# Refining a helical minibinder against a gp53-like domain

A tryptophan sits in a loop of the target, a gp53-like domain-containing protein from Megamonas funiformis, and offers a binder its broad aromatic ring. It belongs to a site that combines flexible-looking, glycine-containing loops with largely hydrophobic strands. The binder is a 94-residue minibinder with three helices.

Target sequence: MENYMCYLLEHNIPIVQWGKLTKTSWDTFSGNFPIAFNICYAAIGVANDIGYTGCSFNNKSINVHSRWESPNASNIATYLAIGK

Starting binder sequence: MKKKKIDVLEIIKDLINLKADYKKKLKKVKTIEELKEEHADIKKDFLEIIEEVAGHEITVTDNKELEKAKGKFKTVQSEISEVLDELKEKLKKQ

Folding the sequences together gives this model.
């Protein structure tokens, strides 16, 4: 598995990653991608609960903001990221 | 799926359209209840995109088109952030 992912990055083959993020603060879900991209073209995350979800990302990580208080302590965000 | 492959560029375009639709809907939101409804809708649509991606092979796409799509994606994201900030201020008064 590691050799396959190294191969993709070395040859600039597009990679799609998705997963879940846990809360890191009152309104934020943050985490690193399982595999850091050389360049991340697009990433989006949606909190499981309440409000519009804003997001920011770089080649290695994503932050998802719910913009509104999430009263559910077990709330998560789901993300999709695309890059190479 | 049998022979169907999903082009990475098409996935990015779907995300751009999702964000553009969400932006239009957010401009019409007047109450927190309406915001909850729109959030549920975009969450459903987004999860459908993830299921589509997870069920298919992903193909390589043209780097020039990917760079153009990245630019458009960032523009739409910035526009949504502006709308959301305005909406947040409006809804604070309720």
């Amino acid at each position: 598995m590691e050799n396959y992912m190294c191969y993709l990055l070395e040859h600039n083959i597009p990679i799609v990653q998705w997963g879940k993020l846990t809360k890191t603060s009152w309104d934020t879900f943050s985490g690193n991608f399982p595999i850091a991209f050389n360049i991340c073209y697009a990433a989006i995350g949606v909190a499981n609960d309440i409000g519009y979800t804003g997001c920011s990302f770089n080649n290695k990580s994503i932050n998802v903001h719910s913009r509104w208080e999430s009263p559910n302590a077990s709330n998560i965000a789901t993300y999709l990221a695309i890059g190479k | 799926m049998k022979k169907k492959k999903i082009d990475v560029l098409e996935i990015i375009k779907d995300l751009i359209n999702l964000k553009a639709d969400y932006k239009k809907k957010l401009k019409k939101v007047k109450t927190i209840e309406e915001l909850k409804e729109e959030h549920a809708d975009i969450k459903k649509d987004f999860l459908e995109i993830i299921e589509e991606v997870a069920g298919h092979e992903i193909t390589v796409t043209d780097n020039k088109e990917l760079e153009k799509a990245k630019g458009k994606f960032k523009t739409v994201q910035s526009e949504i952030s502006e709308v959301l900030d305005e909406l947040k201020e409006k809804l604070k008064k309720q």

None of these binders has been made or assayed, so every structure and outcome is a computed prediction. Each design adds mutations to the incumbent, the best binder so far, and is compared with it. Mutations always refer to the binder.

## K43E

K43E sharply reduces predicted binding. In the incumbent, K43 on helix 2 lies against target V46 and hydrogen-bonds to target N48. Glutamate is shorter, carries the opposite charge and cannot donate a hydrogen bond when ionized, and the model no longer places the binder reliably. Lysine's reach and donor group probably matter here, so it stays.

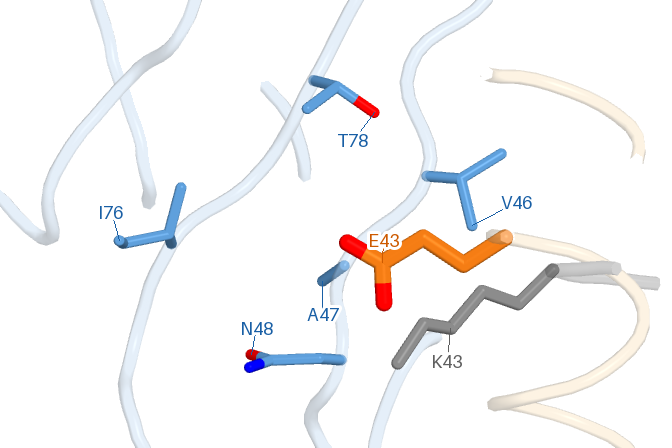
K43E near target V46, A47 and N48, with the old side chain in gray, the new one in orange and target residues in blue. Each close-up shows one of several predicted models, with close polar atoms joined by dashes; a bond that most other predictions lack is treated as absent in the text.

## I50P

With I50P, predicted binding is greatly reduced. Binder I50, in helix 2, rests on the ring of target W18, whereas the variant has no dependable bound structure. Proline removes a backbone hydrogen-bond donor and tends to kink helices, so the damage may come from the fold as much as from the contact. The incumbent stands.

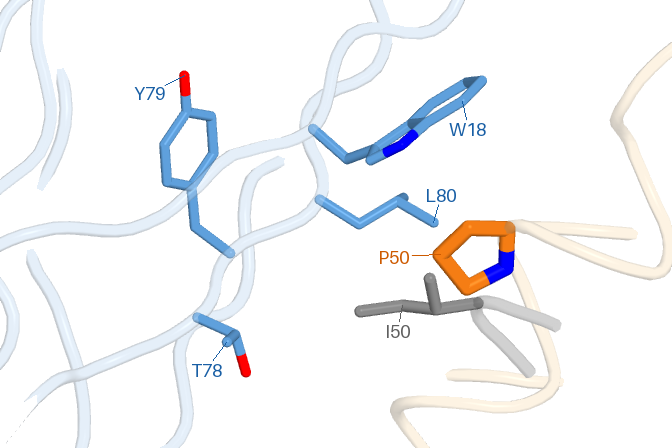
I50P beside target W18, T78, Y79 and L80.

## F73L

Predicted binding is reduced by F73L. From helix 3, F73 covers target A42, A43 and F57, while leucine meets target I44 instead. Helix 1 also rearranges its contacts: binder V8 trades target P14 for I82, and binder L15 leaves target L80. New hydrogen bonds from binder K19 and K70 do not make up the difference. A broad ring seems to fit over the small alanines better than a branched chain, and F73 is kept.

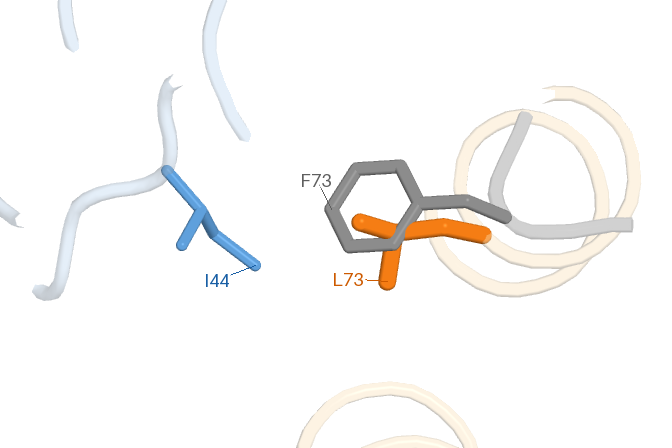
F73L with target I44, the old binder overlaid on the new pose.

## H39M

H39M brings a large reduction in predicted binding. H39, on helix 2, nestles against the target loop from D49 to G51 and hydrogen-bonds to the backbone of target A47, D49 and G51. Methionine can fill space but offers no comparable polar groups, and this variant's placement is uncertain. The loop's exposed backbone likely favors a hydrogen-bonding partner. The mutation is dropped.

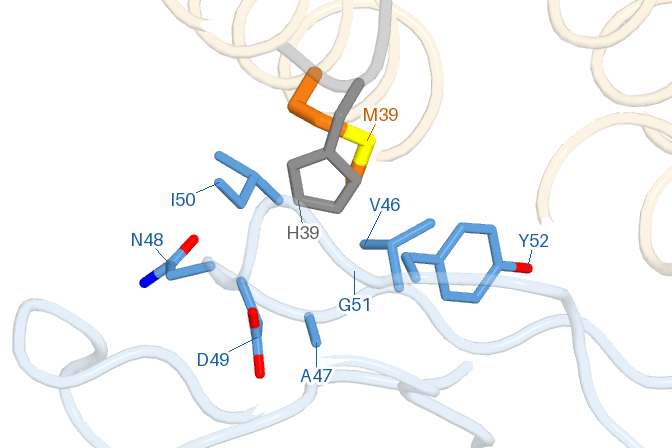
H39M at the target segment from V46 to Y52.

## Y22F, Q77R and L84N

Together, Y22F, Q77R and L84N leave predicted binding much reduced. In the incumbent, Y22 on helix 1 and L84 on helix 3 both touch target Y52, L84 also meets target R67, and Q77 hydrogen-bonds to the backbone of target C55. The mutations remove a hydroxyl, add a long cation and make a hydrophobic position polar. With no credible complex to inspect, the blame cannot be divided, and all three are discarded.

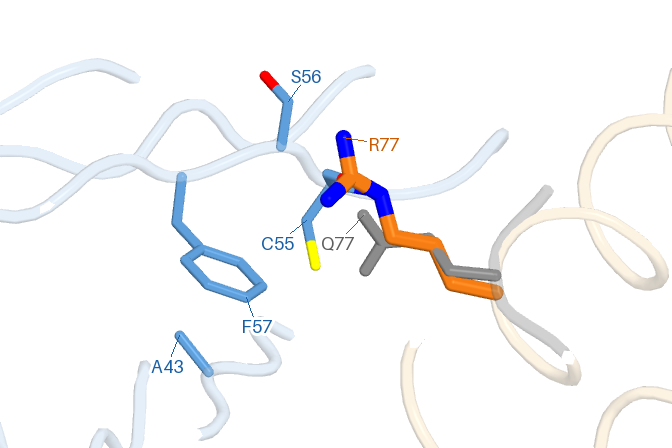
Q77R near target A43, C55, S56 and F57.

## F73A

For F73A, predicted binding is strongly reduced. Only a methyl group remains where the ring covered target A42, A43 and F57, and the model finds no convincing arrangement. Phenylalanine, leucine and alanine fall in order of size, suggesting that this patch needs hydrophobic bulk. The incumbent keeps F73.

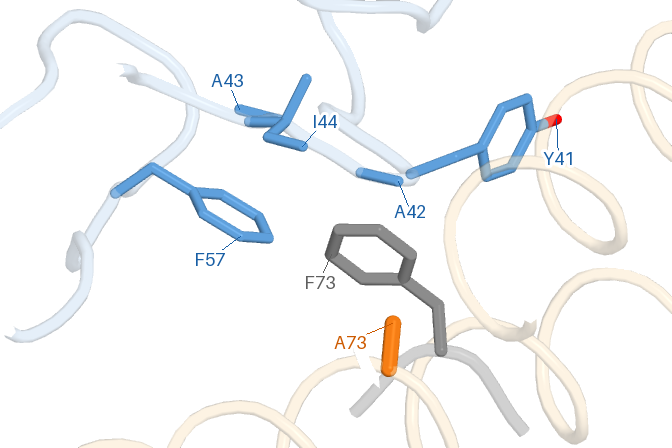
F73A facing target Y41, A42, A43, I44 and F57.

## I12F and H39N

Pairing I12F with H39N reduces predicted binding severely. Binder I12, on helix 1, fits against target A42 and I82, where phenylalanine could be too large. Asparagine can hydrogen-bond, but may lack the reach and shape of H39 at the target loop. The binding mode becomes uncertain, and either mutation could be responsible. Neither is retained.

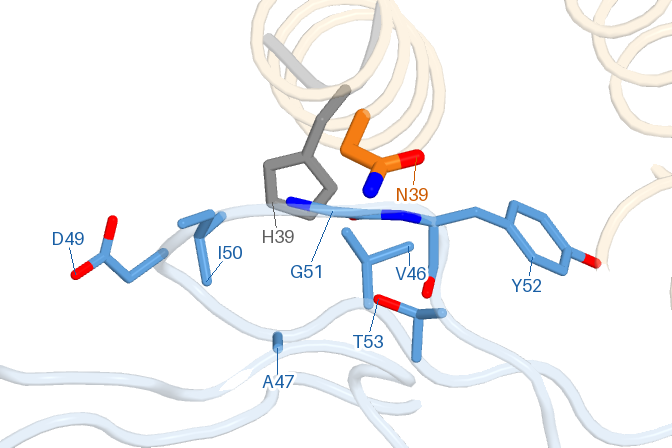
H39N near target A47, D49, I50 and G51, with the variant superposed on the earlier design's pose.

## I11W and E67M

The design with I11W and E67M has reduced predicted binding. I11 on helix 1 contacts target I82, while E67 on helix 3 only grazes target I39 and Y41. Both replacements offer more hydrophobic surface, yet the complex cannot be modelled with confidence. Crowding by tryptophan is a plausible cause, though it is not tested alone. The incumbent is unchanged.

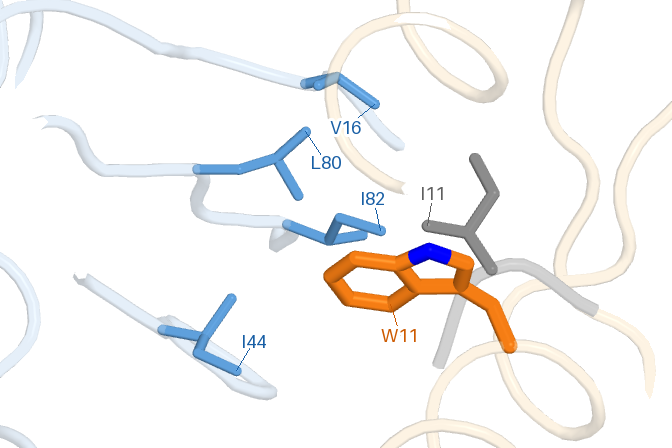
I11W near target V16, I44, L80 and I82.

## I58L

I58L improves predicted binding. Position 58 lies in the loop between helices 2 and 3, where isoleucine touches target V16. Leucine keeps that contact and extends to target P14 and I15. It branches one carbon farther from the backbone, which probably lets it lie better along the strand.

Other contacts shift too. Binder V8 gains target Y41 and I82, and binder Q77 hydrogen-bonds to target Y52, while binder I12, V53 and V60 give up some packing. This design becomes the incumbent.

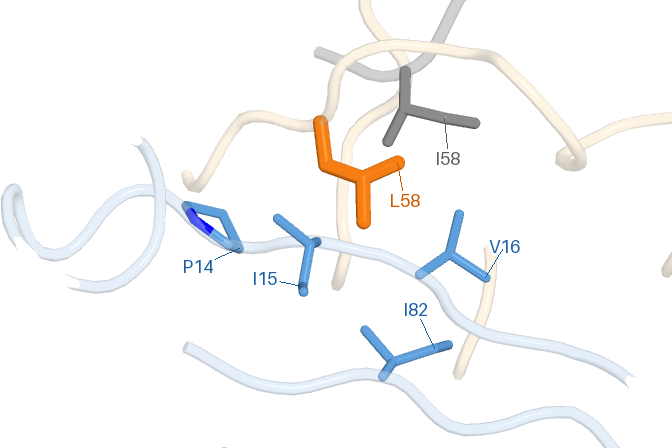
I58L alongside target P14, I15, V16 and I82.

## V8Q

Predicted binding is heavily reduced with V8Q. In this incumbent, V8 on helix 1 sits among target P14, Y41 and I82. Glutamine is longer and polar, and the variant has no trustworthy pose. It may be hard to accommodate in this particular arrangement, but without a structure that remains a guess. V8 stays.

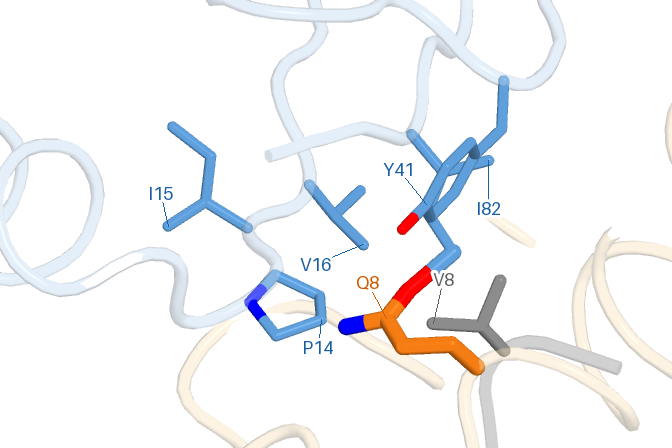
V8Q among target P14, V16, Y41 and I82.

## I42H and I80V

Combining I42H and I80V gives improved predicted binding. Binder I42, on helix 2, has no consistent target contact, but histidine reaches target V46. On helix 3, I80 only brushes target Y52, and the smaller valine makes no lasting contact. Elsewhere, binder I12 picks up target Y41 as V8 releases it, binder V60 and N63 regain target P14 and K84, and the bond from binder Q77 to target Y52 disappears.

The histidine contact is an appealing explanation, although trimming position 80 could also help the helices settle. Both mutations pass into the new incumbent.

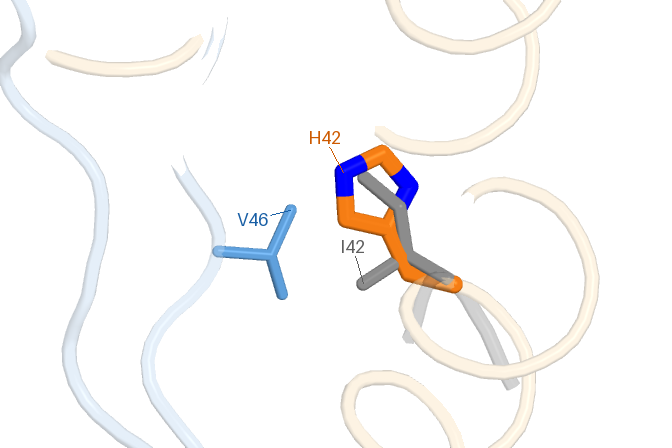
I42H next to target V46.

## V53D, K70F and Q77T

A steep reduction in predicted binding follows V53D, K70F and Q77T. Binder V53, on helix 2, lies at the fringe of target V16 and L80, an unwelcoming environment for a charge. On helix 3, K70 leans on target Y41 and Q77 on target C55, and both long, flexible chains give way to stiffer ones. No reliable complex emerges to distinguish these possible causes, and the set is rejected.

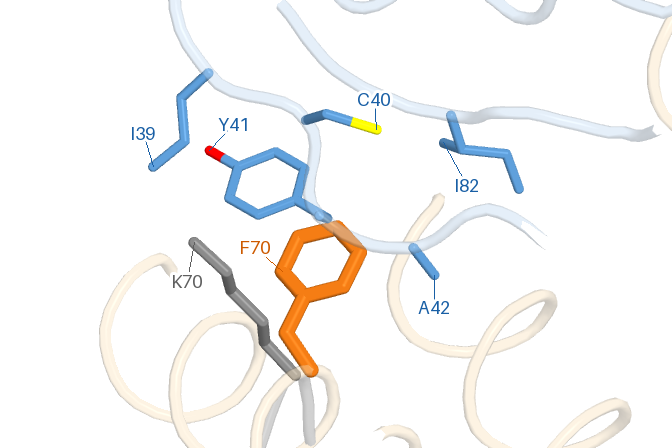
K70F near target I39, C40 and Y41, with the variant placed on the earlier design's pose.

## M1N, N63D and L84F

Predicted binding is improved when M1N, N63D and L84F are made together. Position 1 has no stable target contact in either form. On helix 3, N63D turns a hydrogen bond with target K84 into a salt bridge. Farther along, binder L84 touches target Y52 and T53, whereas phenylalanine spans target G51, T53, R67 and W68. Its flat ring is well suited to lying over glycine and beside arginine and tryptophan.

Binder H39 also gains a hydrogen bond to the backbone of target N48, binder K70 gains one to that of target C40, and binder V80 meets target T53. The salt bridge and the ring may both contribute, but neither is isolated. The incumbent now carries all three mutations.

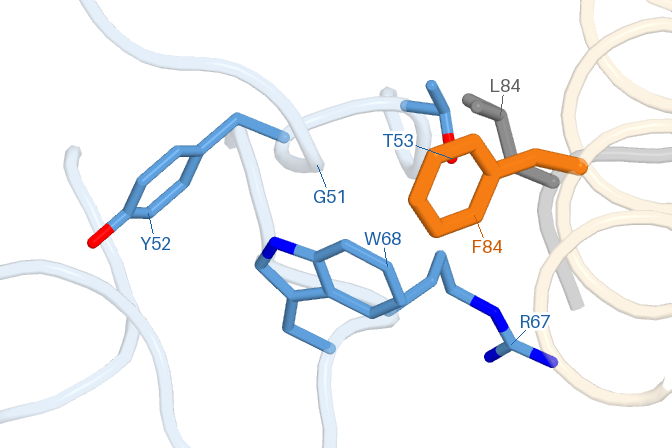
L84F among target G51, Y52, T53, R67 and W68.

## A54Q and E65D

A54Q with E65D leaves predicted binding essentially unchanged. Loop position 54 touches target W18 as either alanine or glutamine, and position 65 on helix 3 engages the target with neither acid. With no apparent gain at the interface, the incumbent remains.

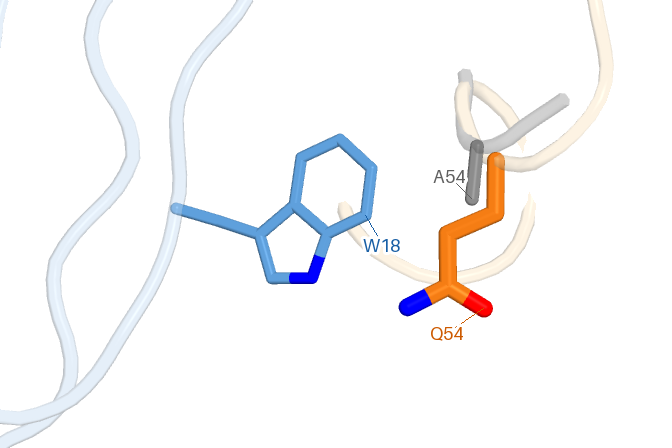
A54Q beside target W18.

## A54Q

On its own, A54Q also leaves predicted binding about the same. The contact with target W18 persists, and the amide finds no hydrogen-bond partner on the target. This position appears to have room for a longer chain without profiting from it, so alanine is kept.

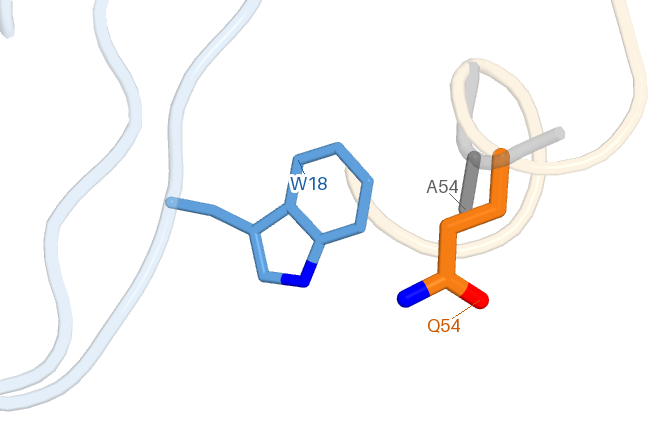
A54Q and the ring of target W18.

## H39M, E65D and K70G

H39M, E65D and K70G together reduce predicted binding. Here methionine is modelled against target G51, but histidine's hydrogen bonds to the backbone of target A47, N48 and D49 are gone. G70 loses the bond to target C40 and scarcely reaches target Y41, and glycine may also loosen helix 3. Position 65 still makes no steady contact, while binder I12 moves from target Y41 and A42 to I82. The losses at positions 39 and 70 are the likelier causes, and none of the mutations is adopted.

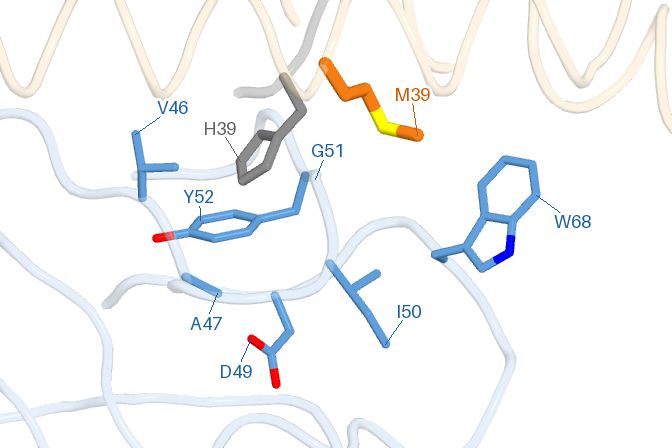
H39M near target A47, D49, I50, G51 and W68.

## K19L and H39M

With K19L and H39M, predicted binding is reduced. Leucine on helix 1 preserves lysine's contact with target I44. Methionine settles against target I50 and G51, again without histidine's backbone bonds. Binder Q77 and S81 form new hydrogen bonds to the target backbone, but binder I12 and V80 lose packing. Since H39M also does poorly alone, it is the main suspect. The incumbent holds.

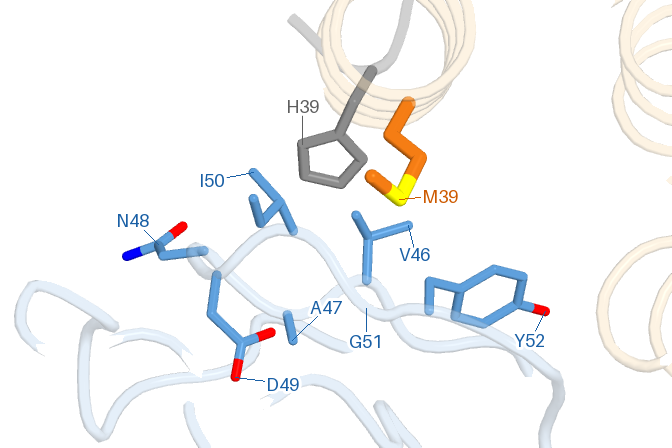
H39M along the target segment from V46 to Y52.

## V8Q and A54Q

Predicted binding is roughly unchanged by V8Q with A54Q. Glutamine at position 8 keeps valine's contacts with target P14 and I82 and adds a hydrogen bond to the backbone of target G83. Position 54 stays on target W18.

The contrast with the earlier V8Q design suggests that context matters. Binder V8 no longer touches target Y41 in this incumbent, which may make glutamine easier to accept, although A54Q could play a part. Neither mutation is carried forward.

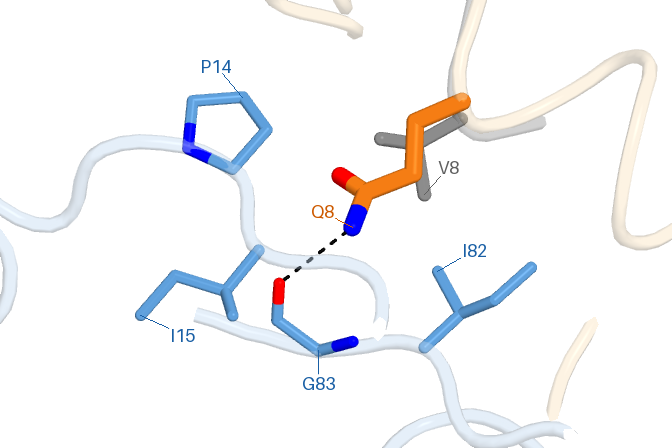
V8Q near target P14, I15, I82 and G83.

## The resulting binder

The best design overall carries M1N, I42H, I58L, N63D, I80V and L84F. Its predicted binding is greatly improved over the start, and its interface is modelled with confidence.

Final binder sequence: NKKKKIDVLEIIKDLINLKADYKKKLKKVKTIEELKEEHADHKKDFLEIIEEVAGHELTVTDDKELEKAKGKFKTVQSEVSEVFDELKEKLKKQ

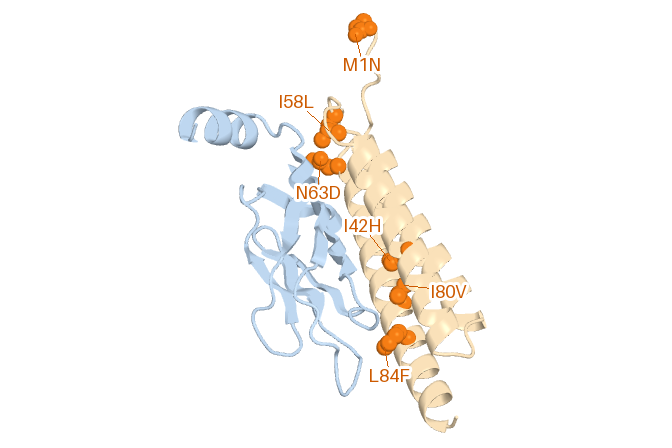
The final complex, with the target in pale blue, the binder in pale orange and side chains that differ from the start as orange spheres.

## What this target wants

The predictions favor hydrophobic coverage of the target's strands. Binder F73 supplies a ring over target A42, A43 and F57, and smaller residues do worse there. Binder I50 covers target W18, and L58 suits target P14 to V16 better than isoleucine. Binder F46 also spans target I44, V46 and T78 to L80, though it is never varied.

At the target's loops, they favor specific polar partners: binder H39 for the backbone from A47 to D49, and binder K43 for N48. Binder H42 on target V46, D63 opposite target K84 and F84 beside target R67 and W68 are supported as parts of improved combinations.

They argue against methionine at binder position 39, glutamate at 43, proline at 50 and a smaller side chain at 73. Position 54 tolerates glutamine without benefit, while position 8 accepts it in only one of the two settings tried, so a mutation is worth reassessing once the rest of the binder has changed.